The target was the TonB C-terminal domain-containing protein from Acidithiobacillus.

Target sequence: MPPAPVTPPPPTPAPAPPAPVYSGIGAYGSGARSQVKRNLRISAIIKRLHLHGTVVVSFRVSPGGGKAFTVRVVGGTSNPLIRRAALRALSATAFPAYTSTMPNKALTFTVPIEIS

Starting minibinder: NTILDGEKYYNPTEITVELPEGYVFIESLEEKEDGDSTVEIDGNTITLTISSKNEDVPAFIFQKGDRKLAVTAVPFDPYEEEKGVEIVISEIQ

Predicted complex (target, then binder):
């Protein structure tokens, strides 16, 4: 009499490791906003028109730093002069590597970029 | 300030813009001294040639009486896959 085919039960999962404690993400985000603002170039037409506005941008940065990726505008003005100035400043920014207290994975940051 | 009438042009060589009657060219505004975008004017029709290698935002100022218009060629956002400009016409002081 052939035994029924019995697959062994899957191994019991190991207990989940303790959740890591991360810090420095907020400070990194504030620094990222400041770095983008330092790279702003205000066009002559923005100055002539005395335009002001804010662009709220969502983007990702790898743990090794570098250029932002997965960039999206998620709020603020739709004025193309202001939007383009903010996005150009972001594209010109190379971010630093994460600190050792930050997660070792790409994080998403949402920052307001003000043009005044 | 705000005649905002964006027209998008993908990889343009020349762009033709029709202005309201009676506006006369006054000046160009450029971010950088070596901008090589140009404007040719024929009555109310202007023809812009926009340099693809220049990331300036050129603007061309026109006047009728006390009113001024800026015709601005705004390069697409750097994260757009396609290259081009949006033409924005704004009333200015």
């Amino acid at each position: 009499m052939p035994p029924a085919p019995v697959t062994p039960p899957p191994p019991t999962p190991a207990p989940a490791p303790p959740a890591p404690v991360y810090s420095g993400i907020g400070a990194y985000g504030s620094g990222a906003r400041s770095q983008v603002k330092r790279n702003l170039r205000i066009s002559a037409i923005i100055k002539r028109l005395h335009l002001h506005g804010t662009v709220v941008v969502s983007f990702r940065v790898s743990p090794g730093g570098g250029k932002a990726f997965t960039v999206r505008v998620v709020g603020g003005t739709s004025n193309p002069l202001i939007r383009r100035a903010a996005l150009r400043a972001l594209s010109a920014t190379a971010f630093p590597a994460y600190t050792s207290t930050m997660p070792n994975k790409a994080l998403t940051f949402t920052v307001p970029i003000e043009i005044s | 300030n705000t005649i905002l009438d964006g027209e998008k042009y993908y990889n343009p060589t020349e762009i033709t813009v029709e202005l309201p009657e009676g506006y006369v060219f006054i000046e160009s505004l450029e971010e950088k001294e070596d901008g090589d975008s140009t404007v040719e004017i024929d009555g109310n029709t202007i023809t812009l040639t926009i340099s693809s290698k220049n990331e300036d935002v050129p603007a061309f100022i026109f006047q009728k009486g006390d009113r001024k218009l800026a015709v601005t060629a705004v390069p697409f956002d750097p994260y757009e896959e396609e290259k081009g400009v949006e033409i924005v016409i704004s009333e200015i002081q």

All structures and binding effects here were predicted by a model, and experiments might show something different.

The first round combined the binder edits F76L/P78E/Y79E/V88A. Loop residues P78 and Y79 had covered target L87, S91 and their neighbours, while F76 grazed target R84 and V88 grazed P80. The variant underperformed in silico and was dropped. A88 met target P80 in a shifted pose, but the three edited loop residues lost contact. Glutamates probably suited the partly hydrophobic patch poorly, though no edit was isolated.

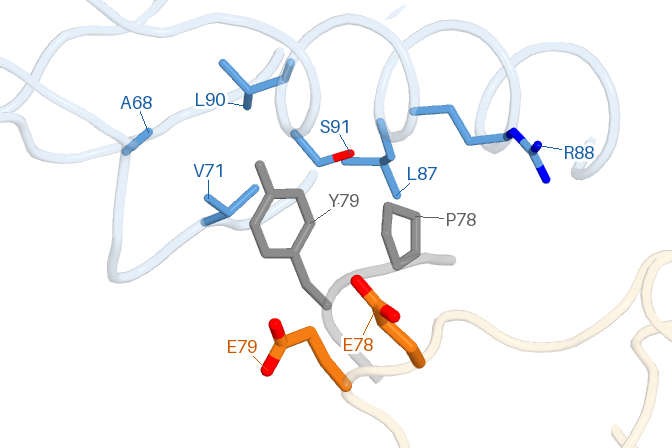
Binder edits Y79E/P78E are shown near target V71, L87 and S91, with old side chains gray, new ones orange and target residues blue. The close-ups each come from a single predicted structure, whose polar contacts are dashed; the discussion ignores those that don't recur across predictions.

Next, R67K altered a strand 7 position with no lasting target contact. It was predicted to be tolerated, without a gain, so the parent sequence stayed. Lysine also remained off the interface and preserved the charge, which likely explained the indifference.

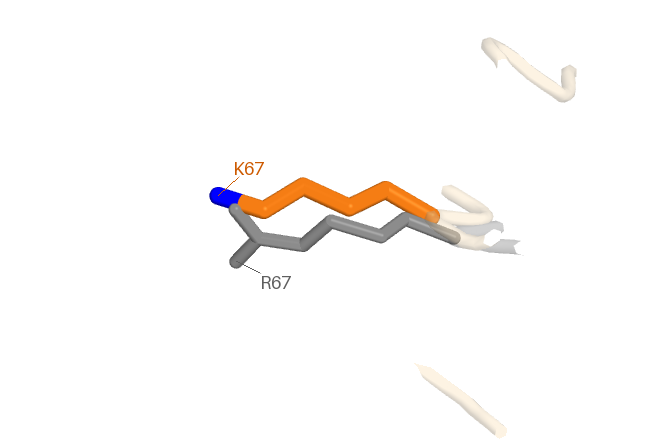
Binder edit R67K is shown, with no target residue close enough to draw.

L29R replaced a strand 3 leucine that rested against target I45 and R48. The predicted loss was large, and the binder could no longer be placed reliably. Arginine presumably spoiled a hydrophobic contact while bringing positive charge beside R48.

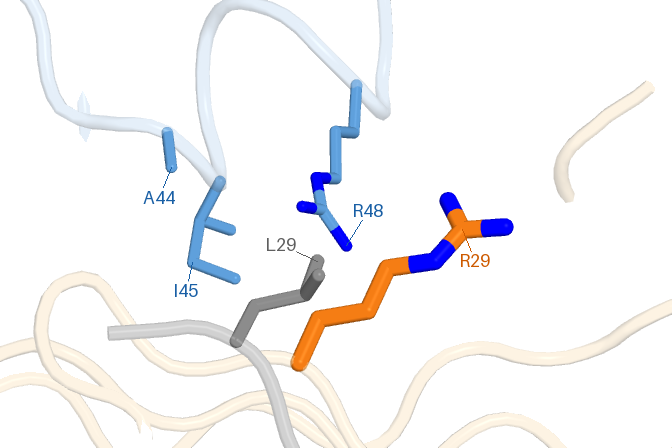
Binder edit L29R appears beside target A44, I45 and R48.

E55A shortened a loop residue whose backbone hydrogen-bonded to target R84. It came out behind in the prediction. The backbone now bonded to target R88, and binder V57 left target S43. Although the original bond did not use the side chain, its negative charge may have suited these arginines.

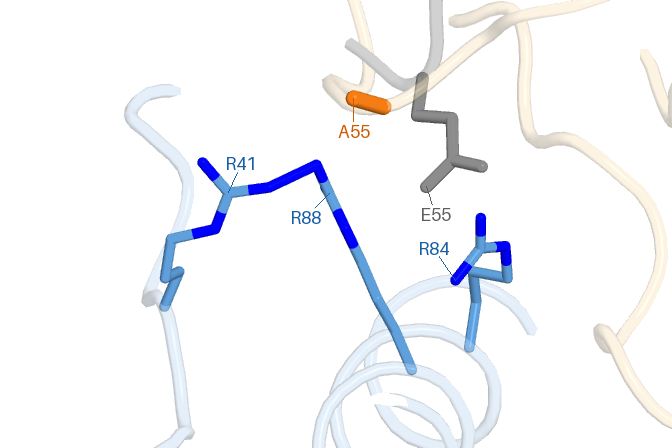
Binder edit E55A is drawn with target R41, R84 and R88.

D56E lengthened the neighbouring loop residue, which had no stable partner on the target. This was predicted to impair binding. Glutamate found no partner either, so the contacts left the result unexplained.

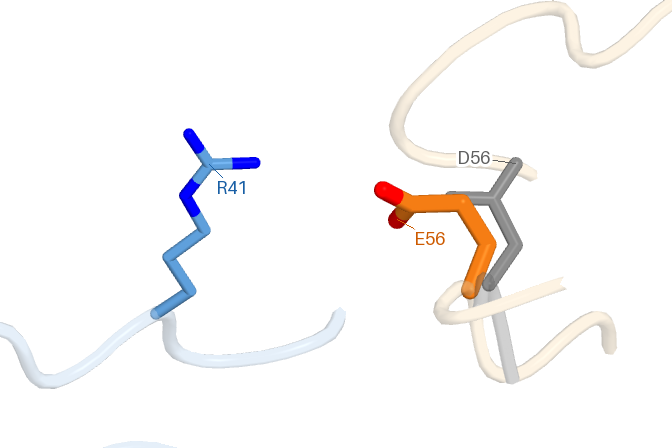
Binder edit D56E is shown near target R41.

The next round tried E31K/I61V/Y79F/I92S. E31 had formed a salt bridge with target R41, Y79 had hydrogen-bonded to the target's S91 backbone, I61 had brushed target I45, and I92 had leaned on L49. A predicted loss followed. F79 kept the packing without the hydrogen bond, K31 lost the bridge, and V61 and S92 only skimmed the target. Several small sacrifices may have added up.

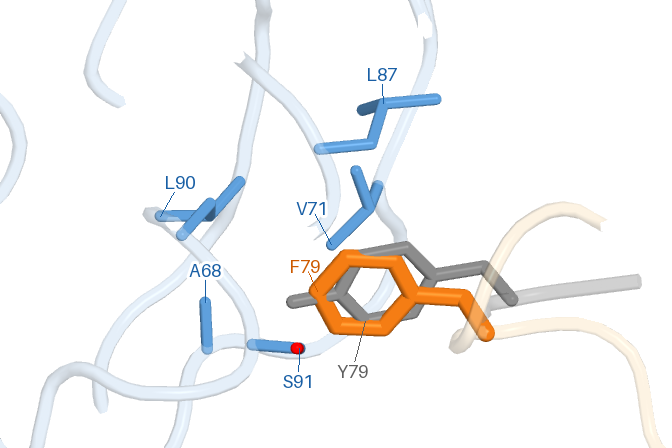
Binder edit Y79F appears among target V71, L87, L90 and S91.

E31T/D56H/D77L/Q93E changed four loop residues. E31 and D77 had paired with target R41 and R83 respectively, Q93 had bonded through its backbone to target R48, and D56 had been free. The set was predicted to be damaging. L77 lay against target R84 and L87, and E93 kept the backbone bond, but both salt bridges vanished, a plausible cost.

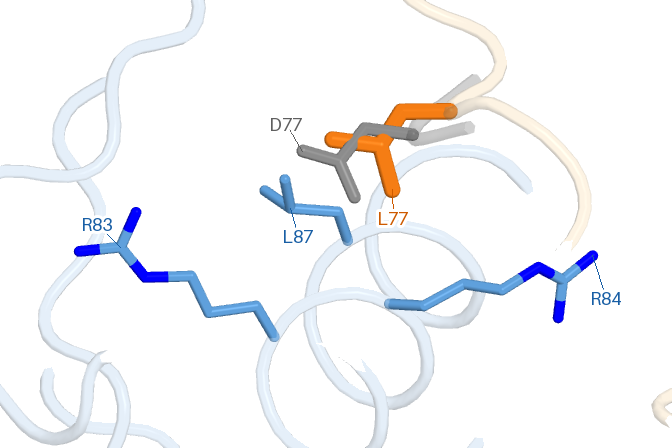
Binder edit D77L is drawn with target R83, R84 and L87.

K32Y/D77R/Y79I/S90R edited two unengaged positions along with D77 and Y79, which had shared target L87. It fell far behind in the prediction. The binder moved, with Y32 reaching target R41 and R88 while residues 77 to 79 disengaged. Reversing a charge beside target R83 and removing the aromatic ring could both have contributed.

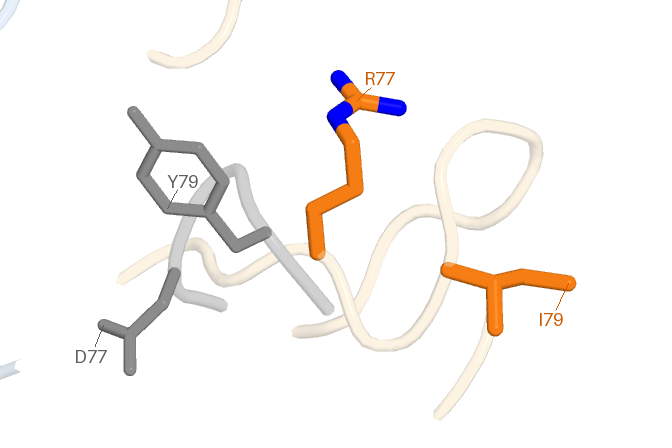
Binder edits Y79I/D77R are shown with the old binder laid onto the new pose and no target residue in range.

P78D replaced only the loop proline that sat against target L87, R88 and S91. It was predicted to impair binding severely. Aspartate held no contact, and binder D77 lost target R83 and L87. A second consecutive aspartate may have reshaped the loop while offering no nonpolar surface in return.

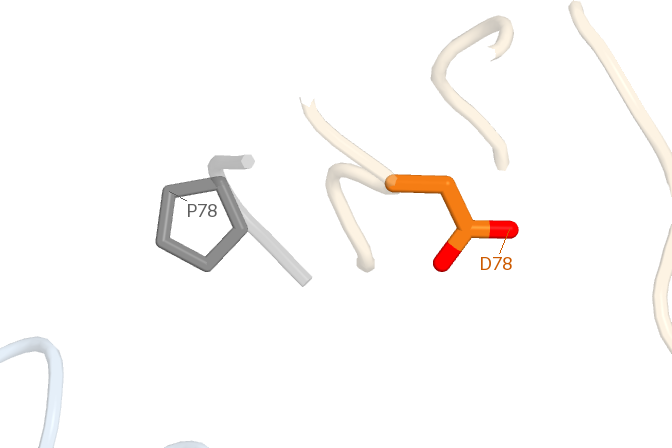
Binder edit P78D is shown with the old binder laid onto the new pose and no target residue nearby.

K32W/P75W/E86W/Q93Y introduced four aromatics. P75 had pressed on target R84, E86 had grazed target P80 and R83, Q93 had bonded to target R48, and K32 had lacked a partner. The combination underperformed in silico. W75 made a backbone hydrogen bond to R84 and W86 covered P80, but W32 and Y93 were unengaged. The added bulk apparently did not repay what was removed.

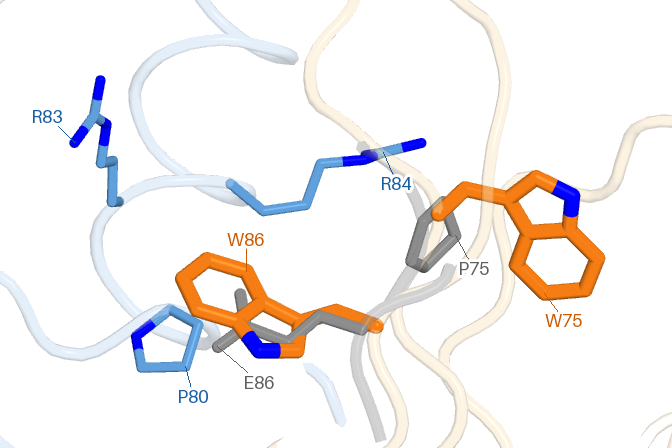
Binder edits P75W/E86W appear with target P80, R83 and R84.

P75Y tested that strand 7 proline, the partner of target R84, by itself. The result was a predicted loss. Tyrosine only brushed R84, and binder P78 slipped off target R88. Proline's compact, rigid ring may have positioned the following loop better than an aromatic could.

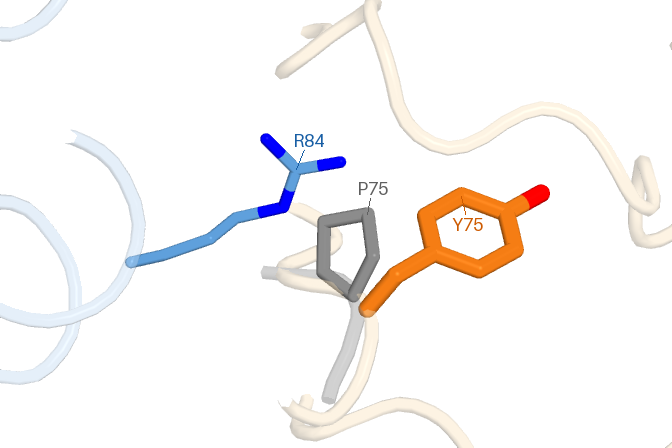
Binder edit P75Y is shown beside target R84.

E55F returned to the loop glutamate whose backbone bonded to target R84. The parent sequence came out ahead in the prediction. Phenylalanine lay against target R41 and R88, but the R84 bond disappeared. As with alanine, removing an acid near several arginines was a possible cause.

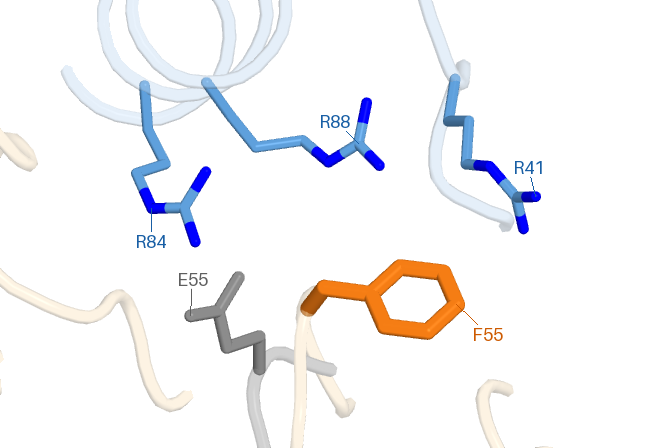
Binder edit E55F is drawn among target R41, R84 and R88.

I61Q put a polar side chain on strand 6, where isoleucine had lightly touched target I45. It ran about level in silico and was not kept. Glutamine hydrogen-bonded to target R48 while binder Q93 lost its own bond there, perhaps an even trade.

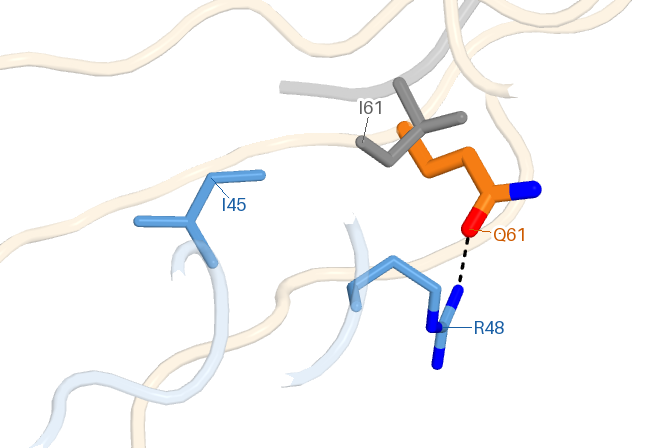
Binder edit I61Q appears near target I45 and R48.

N1I/V74W/P78M/Q93Y came next. N1 and Q93 had hydrogen-bonded to target L49 and R48 respectively, V74 had nestled against target L81 and R84, and P78 had covered the target's L87 patch. The edits were predicted to be highly damaging, and no dependable pose emerged. Tryptophan may have overfilled the valine's space on strand 7, but its effect could not be separated from the others.

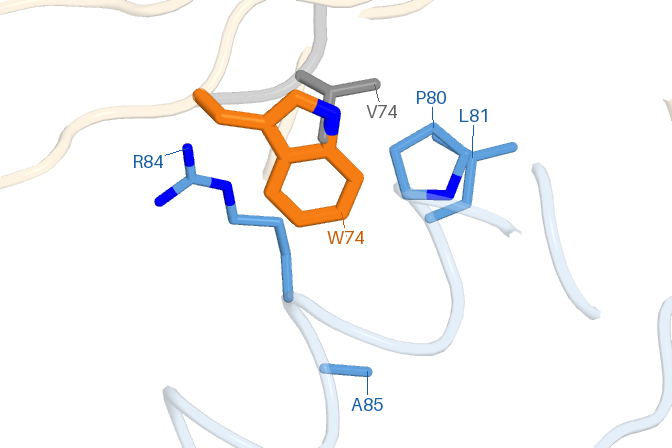
Binder edit V74W is shown with target P80, L81, R84 and A85.

P78K placed lysine at the proline contacting target L87, R88 and S91. It outperformed the parent sequence in silico and took its place. K78 hydrogen-bonded to S91, and the pose shifted: binder E31 and E33 formed salt bridges with target R84 and R88, and binder V57 moved from target S43 to I45. Binder P75's packing and D77's salt bridge were lost. Since lysine was no obvious match for an arginine-rich surface, the gain likely owed much to this rearrangement.

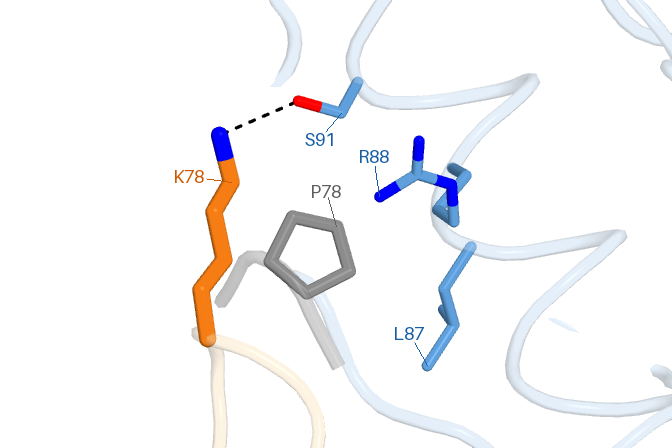
Binder edit P78K is drawn with target L87, R88 and S91.

I3L/E30Q/E31S/A70Q was built on the P78K parent sequence. There, E31 had engaged target S43 and R84, A70 had rested on target L49, and I3 and E30 had skimmed target N79 and I45. A large predicted loss resulted, with no trustworthy placement of the binder. Losing the salt bridge or crowding L49 with a polar group might have been responsible, and the edits were discarded.

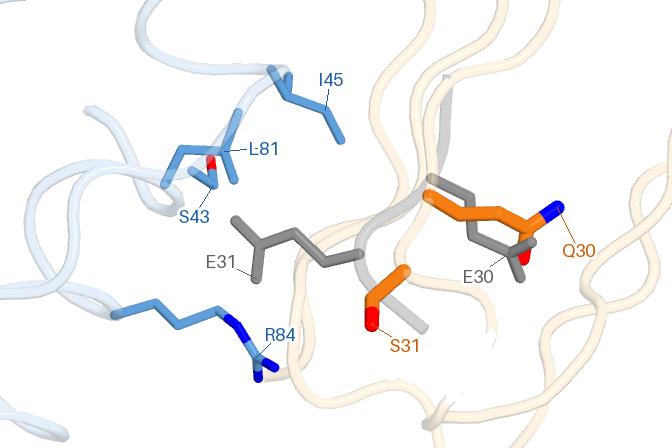
Binder edits E31S/E30Q are laid onto the earlier pose beside target S43, I45, L81 and R84.

E7K/E30K/P58N/T72A altered four strand positions. T72 had contacted target L81, E30 had grazed target I45, and E7 and P58 had no steady partners. The set was predicted to be advantageous and was kept. A72 still met L81, K30 and N58 brushed I45, and K7 stayed clear, while binder E33 and E55 lost their links to target R88 and R84. Alanine may have suited the leucine better, but the contacts neither explained the gain nor singled out an edit.

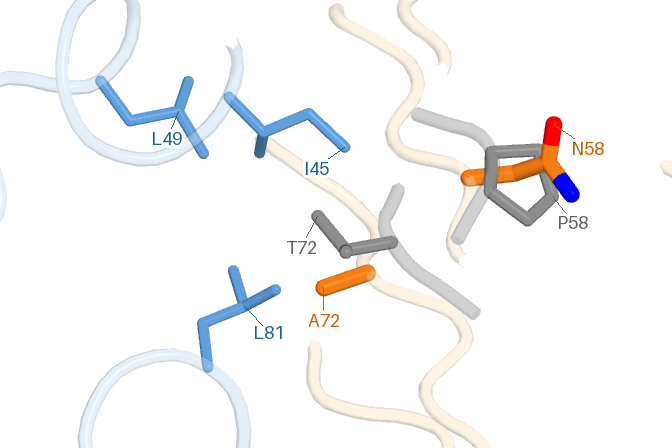
Binder edits T72A/P58N appear near target I45, L49 and L81.

The best design carried E7K/E30K/P58N/T72A/P78K and came out far ahead of the start in the prediction, with a confidently modelled interface: NTILDGKKYYNPTEITVELPEGYVFIESLKEKEDGDSTVEIDGNTITLTISSKNEDVNAFIFQKGDRKLAVAAVPFDKYEEEKGVEIVISEIQ

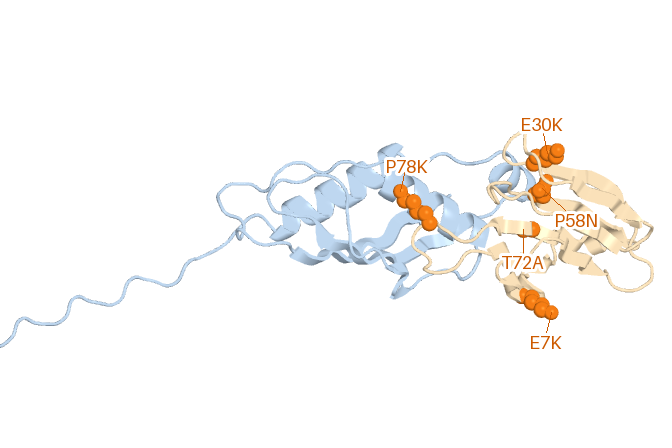
The whole complex is shown with the target pale blue, the binder pale orange and side chains that differ from the start as orange spheres.

Overall, the predictions favored compact hydrophobic side chains against the target's helices: binder L29, V57 and A59 on target I45, A70 on target L49, and A72, V74 and V88 around target P80 and L81. Around these, the binder acids E27, E31 and E86 paired with target R48, R84 and R83. In the binder loop facing target L87 and S91, the favored residues were aspartate at 77, lysine at 78 and tyrosine at 79, while position 61 accepted either isoleucine or glutamine.

Single edits argued against arginine at binder position 29, aspartate at 78, tyrosine at 75, glutamate at 56 and nonpolar replacements for E55. Combined edits suggested, less firmly, avoiding bulk at 70 and 74 and keeping the acid at 31.